Engineer: The target is the SUKH-4 immunity protein of a toxin-antitoxin system from Streptomycetaceae.

Target sequence: MADALRIAITRRDVEEWFGPDEVVRHDLPGIAHEPTRRFLAEVGLPRRAALIGFEPDAEPDPGRDGRIVLGAYGSLRTADQAVLLDGATGRVFAEERYGDPALMSVDVSTLVRNCALVEAIRPGRGPVRTAEELIDLLGETEPELNPGHSFWHTSFALWQLRRAALPGDGLAVRITPAMLDLVYENEFSGYEERQLPAAITHEPTRRFLLDVGLIDAWAYLDMRSDGKPLPTLAELAAERRADWDDEPEPPADAEHLVVLGYVSEDGDLLVDGRTGVVRRWNTGGDEPFLDTLDTDLSTLAFTMWVIGRMHRQGERFGIGIHDVWESIAVDLLSSVDPLAWAEPGGYWEDMILDGINGLGP

Starting minibinder sequence: GEPLTKRQTMHLLTYLKRAIRKNPGDKEEAYEEMIELVEKHIENPEQREQFKRIIERYYDGEISRGEMDFTLFNL

Structure prediction before any mutation:
């Protein structure tokens, strides 16, 4: 006789959690595990939850050891990683780029419950259960999971960081020295008025530089330490062309772009003095280009802070960096800093999805 | 001679990046070009030797490119 699923979940439960139009039943007669087959046929799966798009295949996949693909997860730019069902046991696995698939959920009942819990915390609003409370629930209902390599442990530990993305005053995110001190104590300080060139006419940007400054750590190098006023890119480019042959012509707006420092491995860190948009000027490749790094200085700071906090939470809960860690970082940051993630191949995308090349908090 | 300023260091880091970019998969050629840039543009002997030692660590695989940049800029 087939065993019962780990927890009791009804069709009414999932309709309440995801909406009745968002829960789909699946008739998959190839599943030998009877309780799983009944759950899929009578209760169903959400169309999409917890970064997972559910679209079950009818047949086992020989290329995946005869497991059934239930769906896929991942960022929109990376290759999708499969969510796999063992039709004989009802166990659910997450495919990974490195090594064998990891046990994700003991069965479809805990899979759907955990999806609902992630969707409750992912928007960063509403009632809050702590990461500890959610991870304790995993220990109580799914002790089989390995916290160091767990989709859900990682999700529960990290999604709540979005709650820190409070709206700023004239900038996208409210950043305070107290917030930054949690990760970057003594690695930032406000600029002095005399260090800010007239090209910075965007008042929220001037205020940010005076009150917070720039985090001088791992991802970029602060030019201010020379004690001189920050140059425009036009001034810096003229300096370079006087001293070096083959310097490319600066972009048309260079007199409005203020040089804050150097983005490690990737060129000049700039702020547009008119708008507050953070740019980079890259001359290290085949053709020079100017692109967008961040929506504004607050989202630059928030990105640095989130990565540092995700490492801190990883250490606290014994969570490693793996595919779901990266997917959460991308989803969280792109929702707060849409300009940084608007195009493929941006700086933060490379740093998160391809590793930080030895840099990091 | 006087050590490089932060602006001058930033500029040199750009050229070190170009040396690496120009020689994909040829770490020895990139290293030789970087040493030539350091010899050409750094007059202070102590700073020059510091830069060379750090670039050598990158060449030997002891540190990443990003770690090299960060270390050189903060000397």

Analyst: All structures and shifts in binding discussed here are computed predictions, with no measurement to confirm them.

Engineer: What happens with Arg7 to Ala and Lys17 to Asn, both in the binder's first helix?

Analyst: The mutant is predicted to bind better than the start, so both changes stay. Arg7 rests against the target's Pro231, whereas Ala7 has no lasting contact. Lys17 forms a salt bridge with target Asp266 and a hydrogen bond to the backbone of Glu265; Asn17 remains against Asp266 and hydrogen-bonds to it instead. The binder also shifts, bringing its Arg18 and Arg21 into contact with target Gly284. Neither change can take the credit alone.

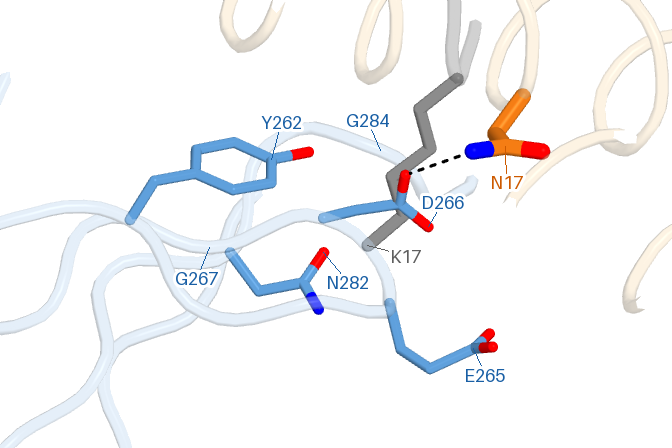
Lys17 to Asn, with the old side chain in gray, the new one in orange, and target residues including Glu265, Asp266 and Gly284 in blue. In every panel, a dashed line is a polar contact in that particular model; the text follows the consensus of the predictions, so the two can differ.

Engineer: What about Asp69 to Phe, in the binder's fourth helix?

Analyst: It scores far above the best design so far and is carried forward. Asp69 puts a negative charge near the target's Glu265 and Asp266, while Phe69 lies against Glu265. The binder's Leu13 and Asn17 also settle against Glu265, although its Arg21 loses a salt bridge to Asp266. The gain probably combines relief of charge repulsion with a good fit between the ring and the glutamate's carbon chain.

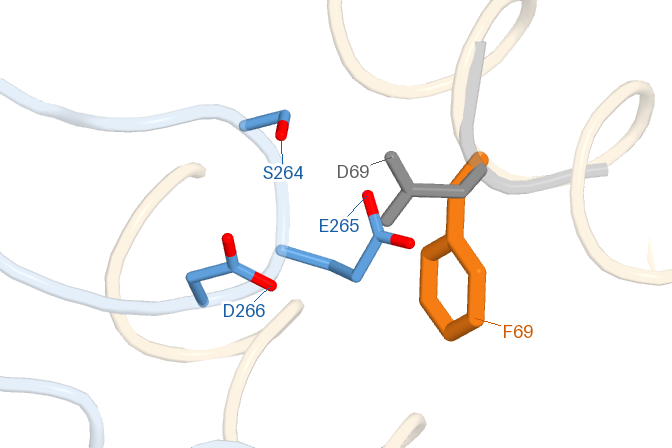
Asp69 to Phe, beside target Ser264, Glu265 and Asp266.

Engineer: And Ala7 to Glu, in the first helix?

Analyst: Predicted binding improves, making this the best design so far. Ala7 only grazes the target's Tyr262. Glu7 forms salt bridges with target Arg224 and Arg240, sits against Leu236 and Tyr262, and hydrogen-bonds to that tyrosine. The binder's Lys6 also gains a salt bridge to target Asp222 and contact with Tyr262. An acid seems to suit this site because the target offers positive partners here.

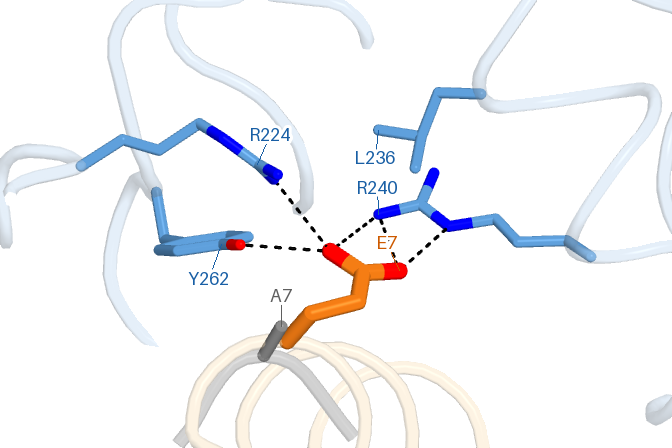
Ala7 to Glu, with target Arg224, Leu236, Arg240 and Tyr262.

Engineer: How does the binder fare with Leu13 to Asp and Tyr15 to Phe, in the same helix?

Analyst: It is predicted to bind far worse, and neither change is kept. Leu13 leans on target Glu265, but Asp13 loses that contact and only brushes Tyr262. Phe15 still meets target Trp244 and also touches Asp246, but without the hydroxyl it loses Tyr15's hydrogen bonds to Glu247 and the Asp245 backbone. Either an acid near Glu265 or the missing bonds could be responsible.

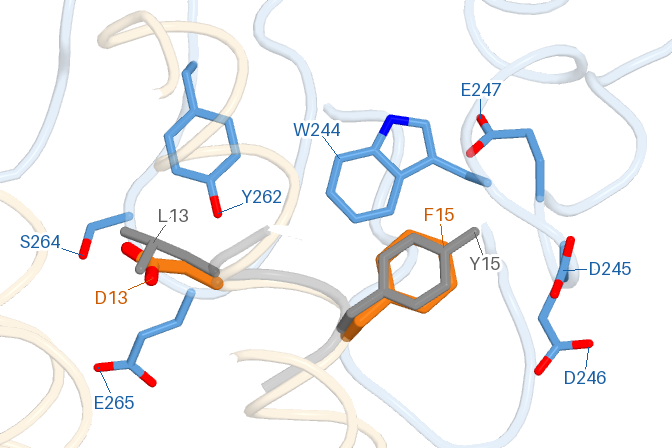
Leu13 to Asp and Tyr15 to Phe, with target Trp244, Asp245, Glu247, Tyr262 and Glu265.

Engineer: Suppose Leu13 to His in the first helix comes with Phe69 to Leu in the fourth?

Analyst: That mutant scores far below the best design so far. His13 gives up the leucine's contact with target Glu265 and hardly reaches Tyr262, while Leu69 still touches Glu265 as the ring does. The binder's Glu7 also loses its hydrogen bond to Tyr262. This pair alone cannot show how the cost is divided.

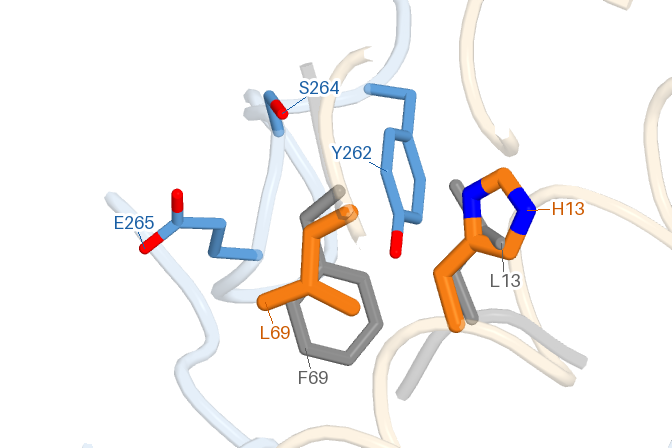
Leu13 to His and Phe69 to Leu, near target Tyr262, Ser264 and Glu265.

Engineer: What does Phe70 to Met do in the fourth helix?

Analyst: Predicted binding is about the same, so Phe70 stays. Both side chains lie against the target's Ala219 and Tyr220, which suggests that a flexible hydrophobic chain can cover this stretch of loop about as well as a ring.

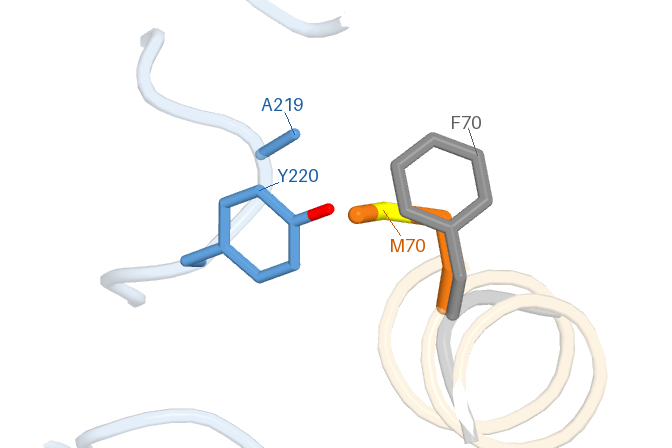
Phe70 to Met, beside target Ala219 and Tyr220.

Engineer: And Phe73 to Leu, one turn along?

Analyst: The mutant is predicted to bind far worse and is set aside. Phe73 spreads across the target's Ala219, Tyr220, Leu221, Asp222, Tyr262 and Ser264, whereas Leu73 just skims Asp222. The binder's Lys6 also loses its packing against Asp222 and Tyr262, and its Glu7 loses the hydrogen bond to Tyr262. These wider disturbances may contribute, so the result need not mean that a ring is required.

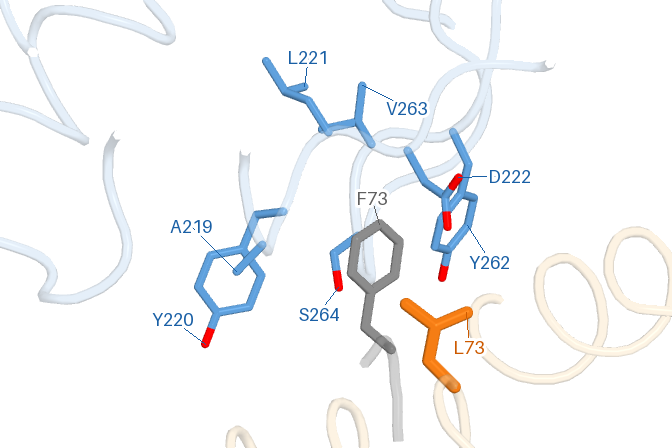
Phe73 to Leu, with target Ala219 through Asp222 and Tyr262 through Ser264.

Engineer: Back in the first helix, how does Arg18 to His come out?

Analyst: It scores far below the best design so far. Arg18 hydrogen-bonds to the target backbone at Asp246 and Thr283 and lies along Pro248, Gly284 and Gly285. His18 reaches only the glycines, bonding to the Gly284 backbone. The binder shifts, breaking the salt bridges from its Lys6 to target Asp222 and its Glu7 to target Arg224. Arginine's reach between two loops probably helps hold the helix in place.

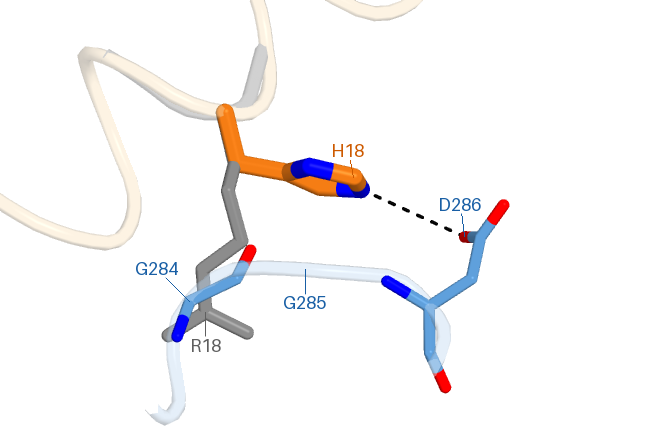
Arg18 to His, with the old binder laid onto the new pose, near target Gly284, Gly285 and Asp286.

Engineer: What about Phe69 to Ile, in the fourth helix?

Analyst: Predicted binding is far worse. Ile69 touches target Glu265 just as Phe69 does, so the local contact does not explain the drop. Farther away, the binder's Lys6 and Glu7 lose their hold on target Tyr262, hinting that the branched side chain seats the interface differently.

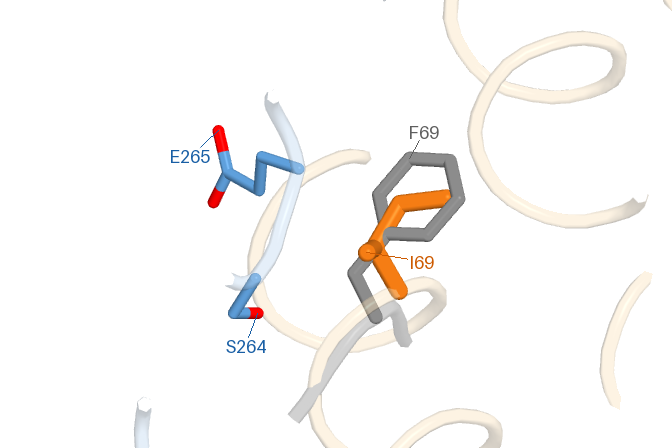
Phe69 to Ile, beside target Ser264 and Glu265.

Engineer: And Phe69 to Leu by itself?

Analyst: This also scores far below the best design so far, and Phe69 remains. Leu69 keeps the contact with target Glu265, but the binder's Glu7 loses its salt bridge to Arg224 and its hydrogen bond to Tyr262. Leucine is therefore costly even without His13. Since leucine and isoleucine are both uncharged and hydrophobic, the ring's size or flat shape probably matters too.

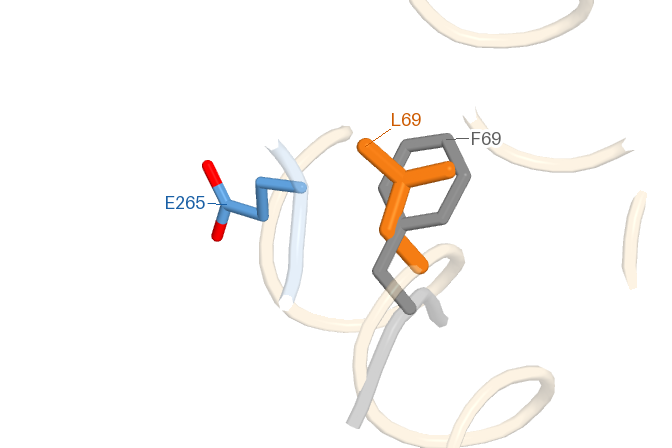
Phe69 to Leu, beside target Glu265.

Engineer: How do Leu12 to Phe and Asn17 to Gln do together in the first helix?

Analyst: The pair is predicted to bind far worse and is dropped. Phe12 meets target Trp244, as Leu12 does. Gln17 stays against target Glu265 and Gly284 but lacks Asn17's hydrogen bond to the Gly284 backbone. The longer amide may be poorly placed, or the ring may be too bulky; their effects cannot be separated here.

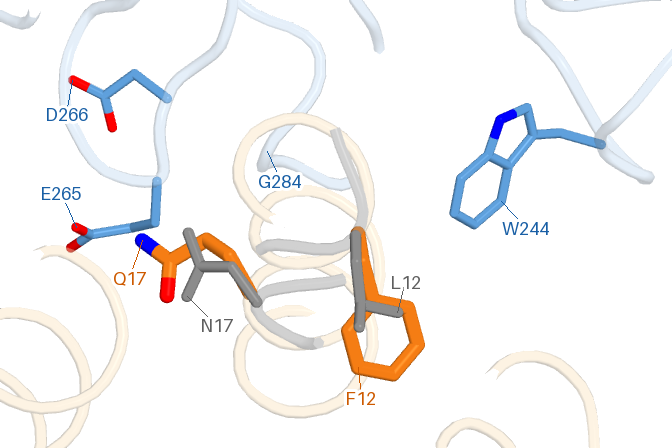
Leu12 to Phe and Asn17 to Gln, with target Trp244, Glu265, Asp266 and Gly284.

Engineer: What happens with Phe73 to Val, in the fourth helix?

Analyst: It scores about level with the best design so far, which keeps Phe73. Val73 gives up the ring's broad footprint and only grazes target Asp222, much like Leu73. Elsewhere, the binder's Met10, Lys22 and Phe70 gain contacts with target Ser264, Asp286 and Leu359, respectively. These might compensate, but the contacts do not clearly explain why valine is tolerated and leucine is not.

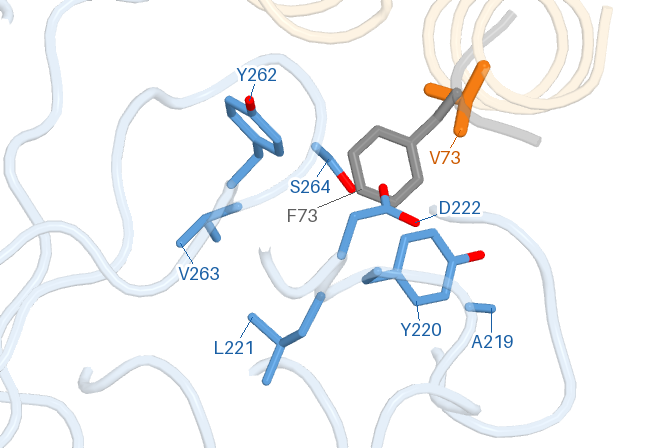
Phe73 to Val, with target Ala219 through Asp222 and Tyr262 through Ser264.

Engineer: What about Glu7 to Trp in the first helix, with Arg65 to Lys in the fourth?

Analyst: That mutant is predicted to bind far worse. Trp7 lies against target Arg224 and Gly261 but cannot replace the glutamate's salt bridges to Arg224 and Arg240. Arg65 pairs with target Glu265, whereas Lys65 finds no stable partner despite having the same charge. Lost charge pairing at either site could account for the decline, and neither change is kept.

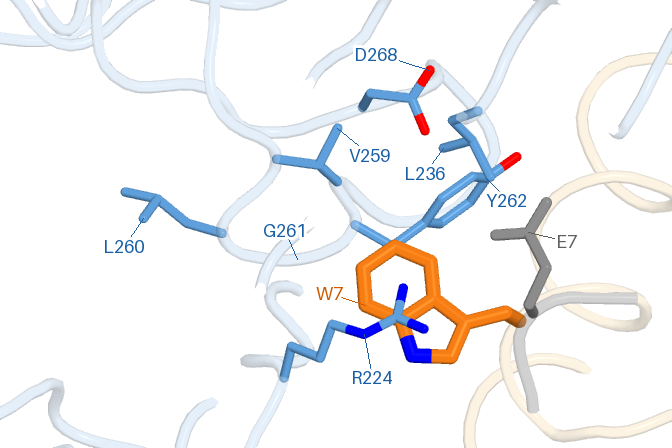
Glu7 to Trp, with target residues including Arg224, Leu236, Gly261 and Tyr262.

Engineer: And Tyr15 to Lys, in the first helix?

Analyst: Predicted binding is essentially unchanged, so Tyr15 stays. Lys15 preserves the contact with target Trp244 and the hydrogen bond to the Asp245 backbone, and replaces the hydrogen bond to Glu247 with a salt bridge. The binder's Arg18 loses some loop contacts, perhaps offsetting any gain. Both tyrosine and lysine offer a nonpolar body tipped with a hydrogen-bond donor, which may be what this site needs.

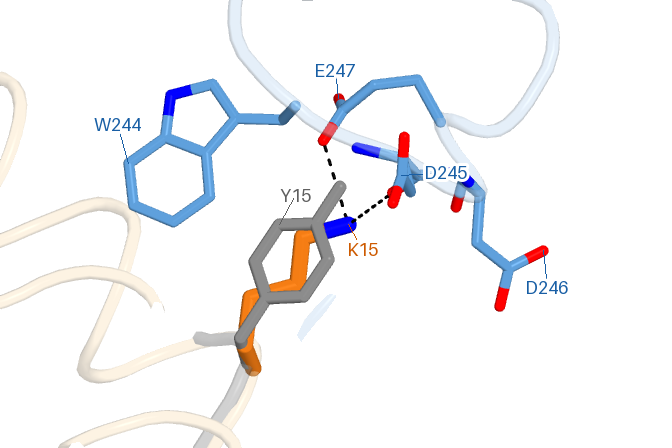
Tyr15 to Lys, beside target Trp244, Asp245, Asp246 and Glu247.

Engineer: How does His11 to Ser fare, also in the first helix?

Analyst: It scores far below the best design so far. His11 hydrogen-bonds to target Arg240 and Glu247 and nestles against them and Trp244. The mutant cannot be placed reliably on the target, so its contacts are unknown. Serine is plausibly too short to span the same partners.

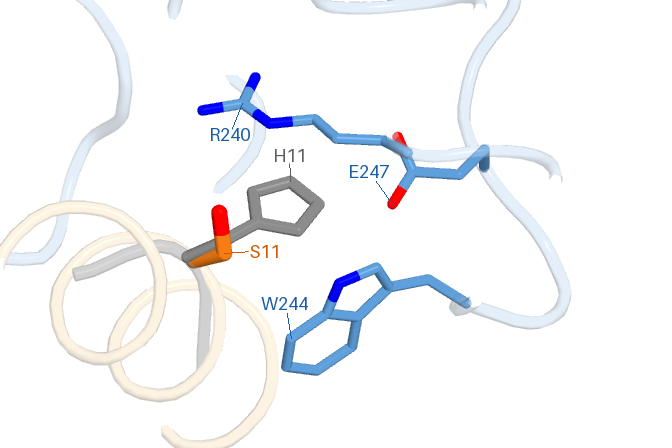
His11 to Ser, with the mutant laid onto the earlier design's pose, near target Arg240, Trp244 and Glu247.

Engineer: Which design comes out best overall?

Analyst: The one that differs from the start by Arg7 to Glu, Lys17 to Asn and Asp69 to Phe. It is predicted to bind far better than the start, and its interface is modelled with confidence.

Its sequence is: GEPLTKEQTMHLLTYLNRAIRKNPGDKEEAYEEMIELVEKHIENPEQREQFKRIIERYYDGEISRGEMFFTLFNL

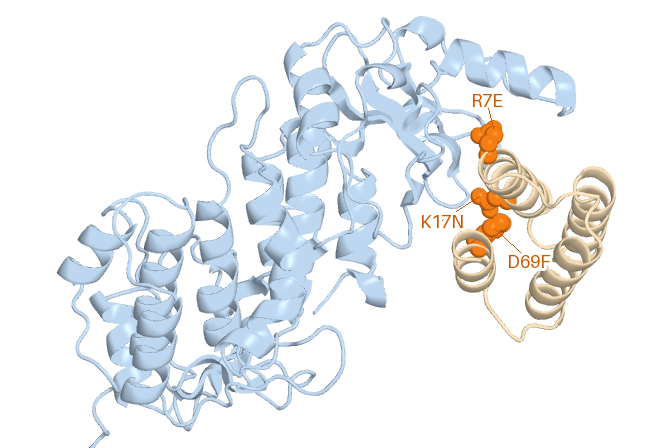
The whole final complex, with the target in pale blue, the binder in pale orange and the side chains that differ from the start as orange spheres.

Engineer: What does this target want from a binder?

Analyst: The predictions favor an interface carried by the binder's first and fourth helices. The clearest preferences are Glu7, facing target Arg224 and Arg240, and Phe69, lying against target Glu265. They also favor His11, linking target Arg240, Trp244 and Glu247, and the long Arg18, bonding to the target's loop backbones. Binder position 15 accepts tyrosine or lysine, and position 70 accepts hydrophobic phenylalanine or methionine. Phe73 covers a broad surface, yet valine does about as well. Support for the binder's Leu12, Leu13, Asn17 and Arg65 is less certain, because it comes only from paired changes.

The predictions argue against an acid at binder position 69, next to the target's acidic loop, and against isoleucine or leucine in place of the ring there. They also disfavor leucine at 73, and shortening the polar side chains to serine at 11 or histidine at 18.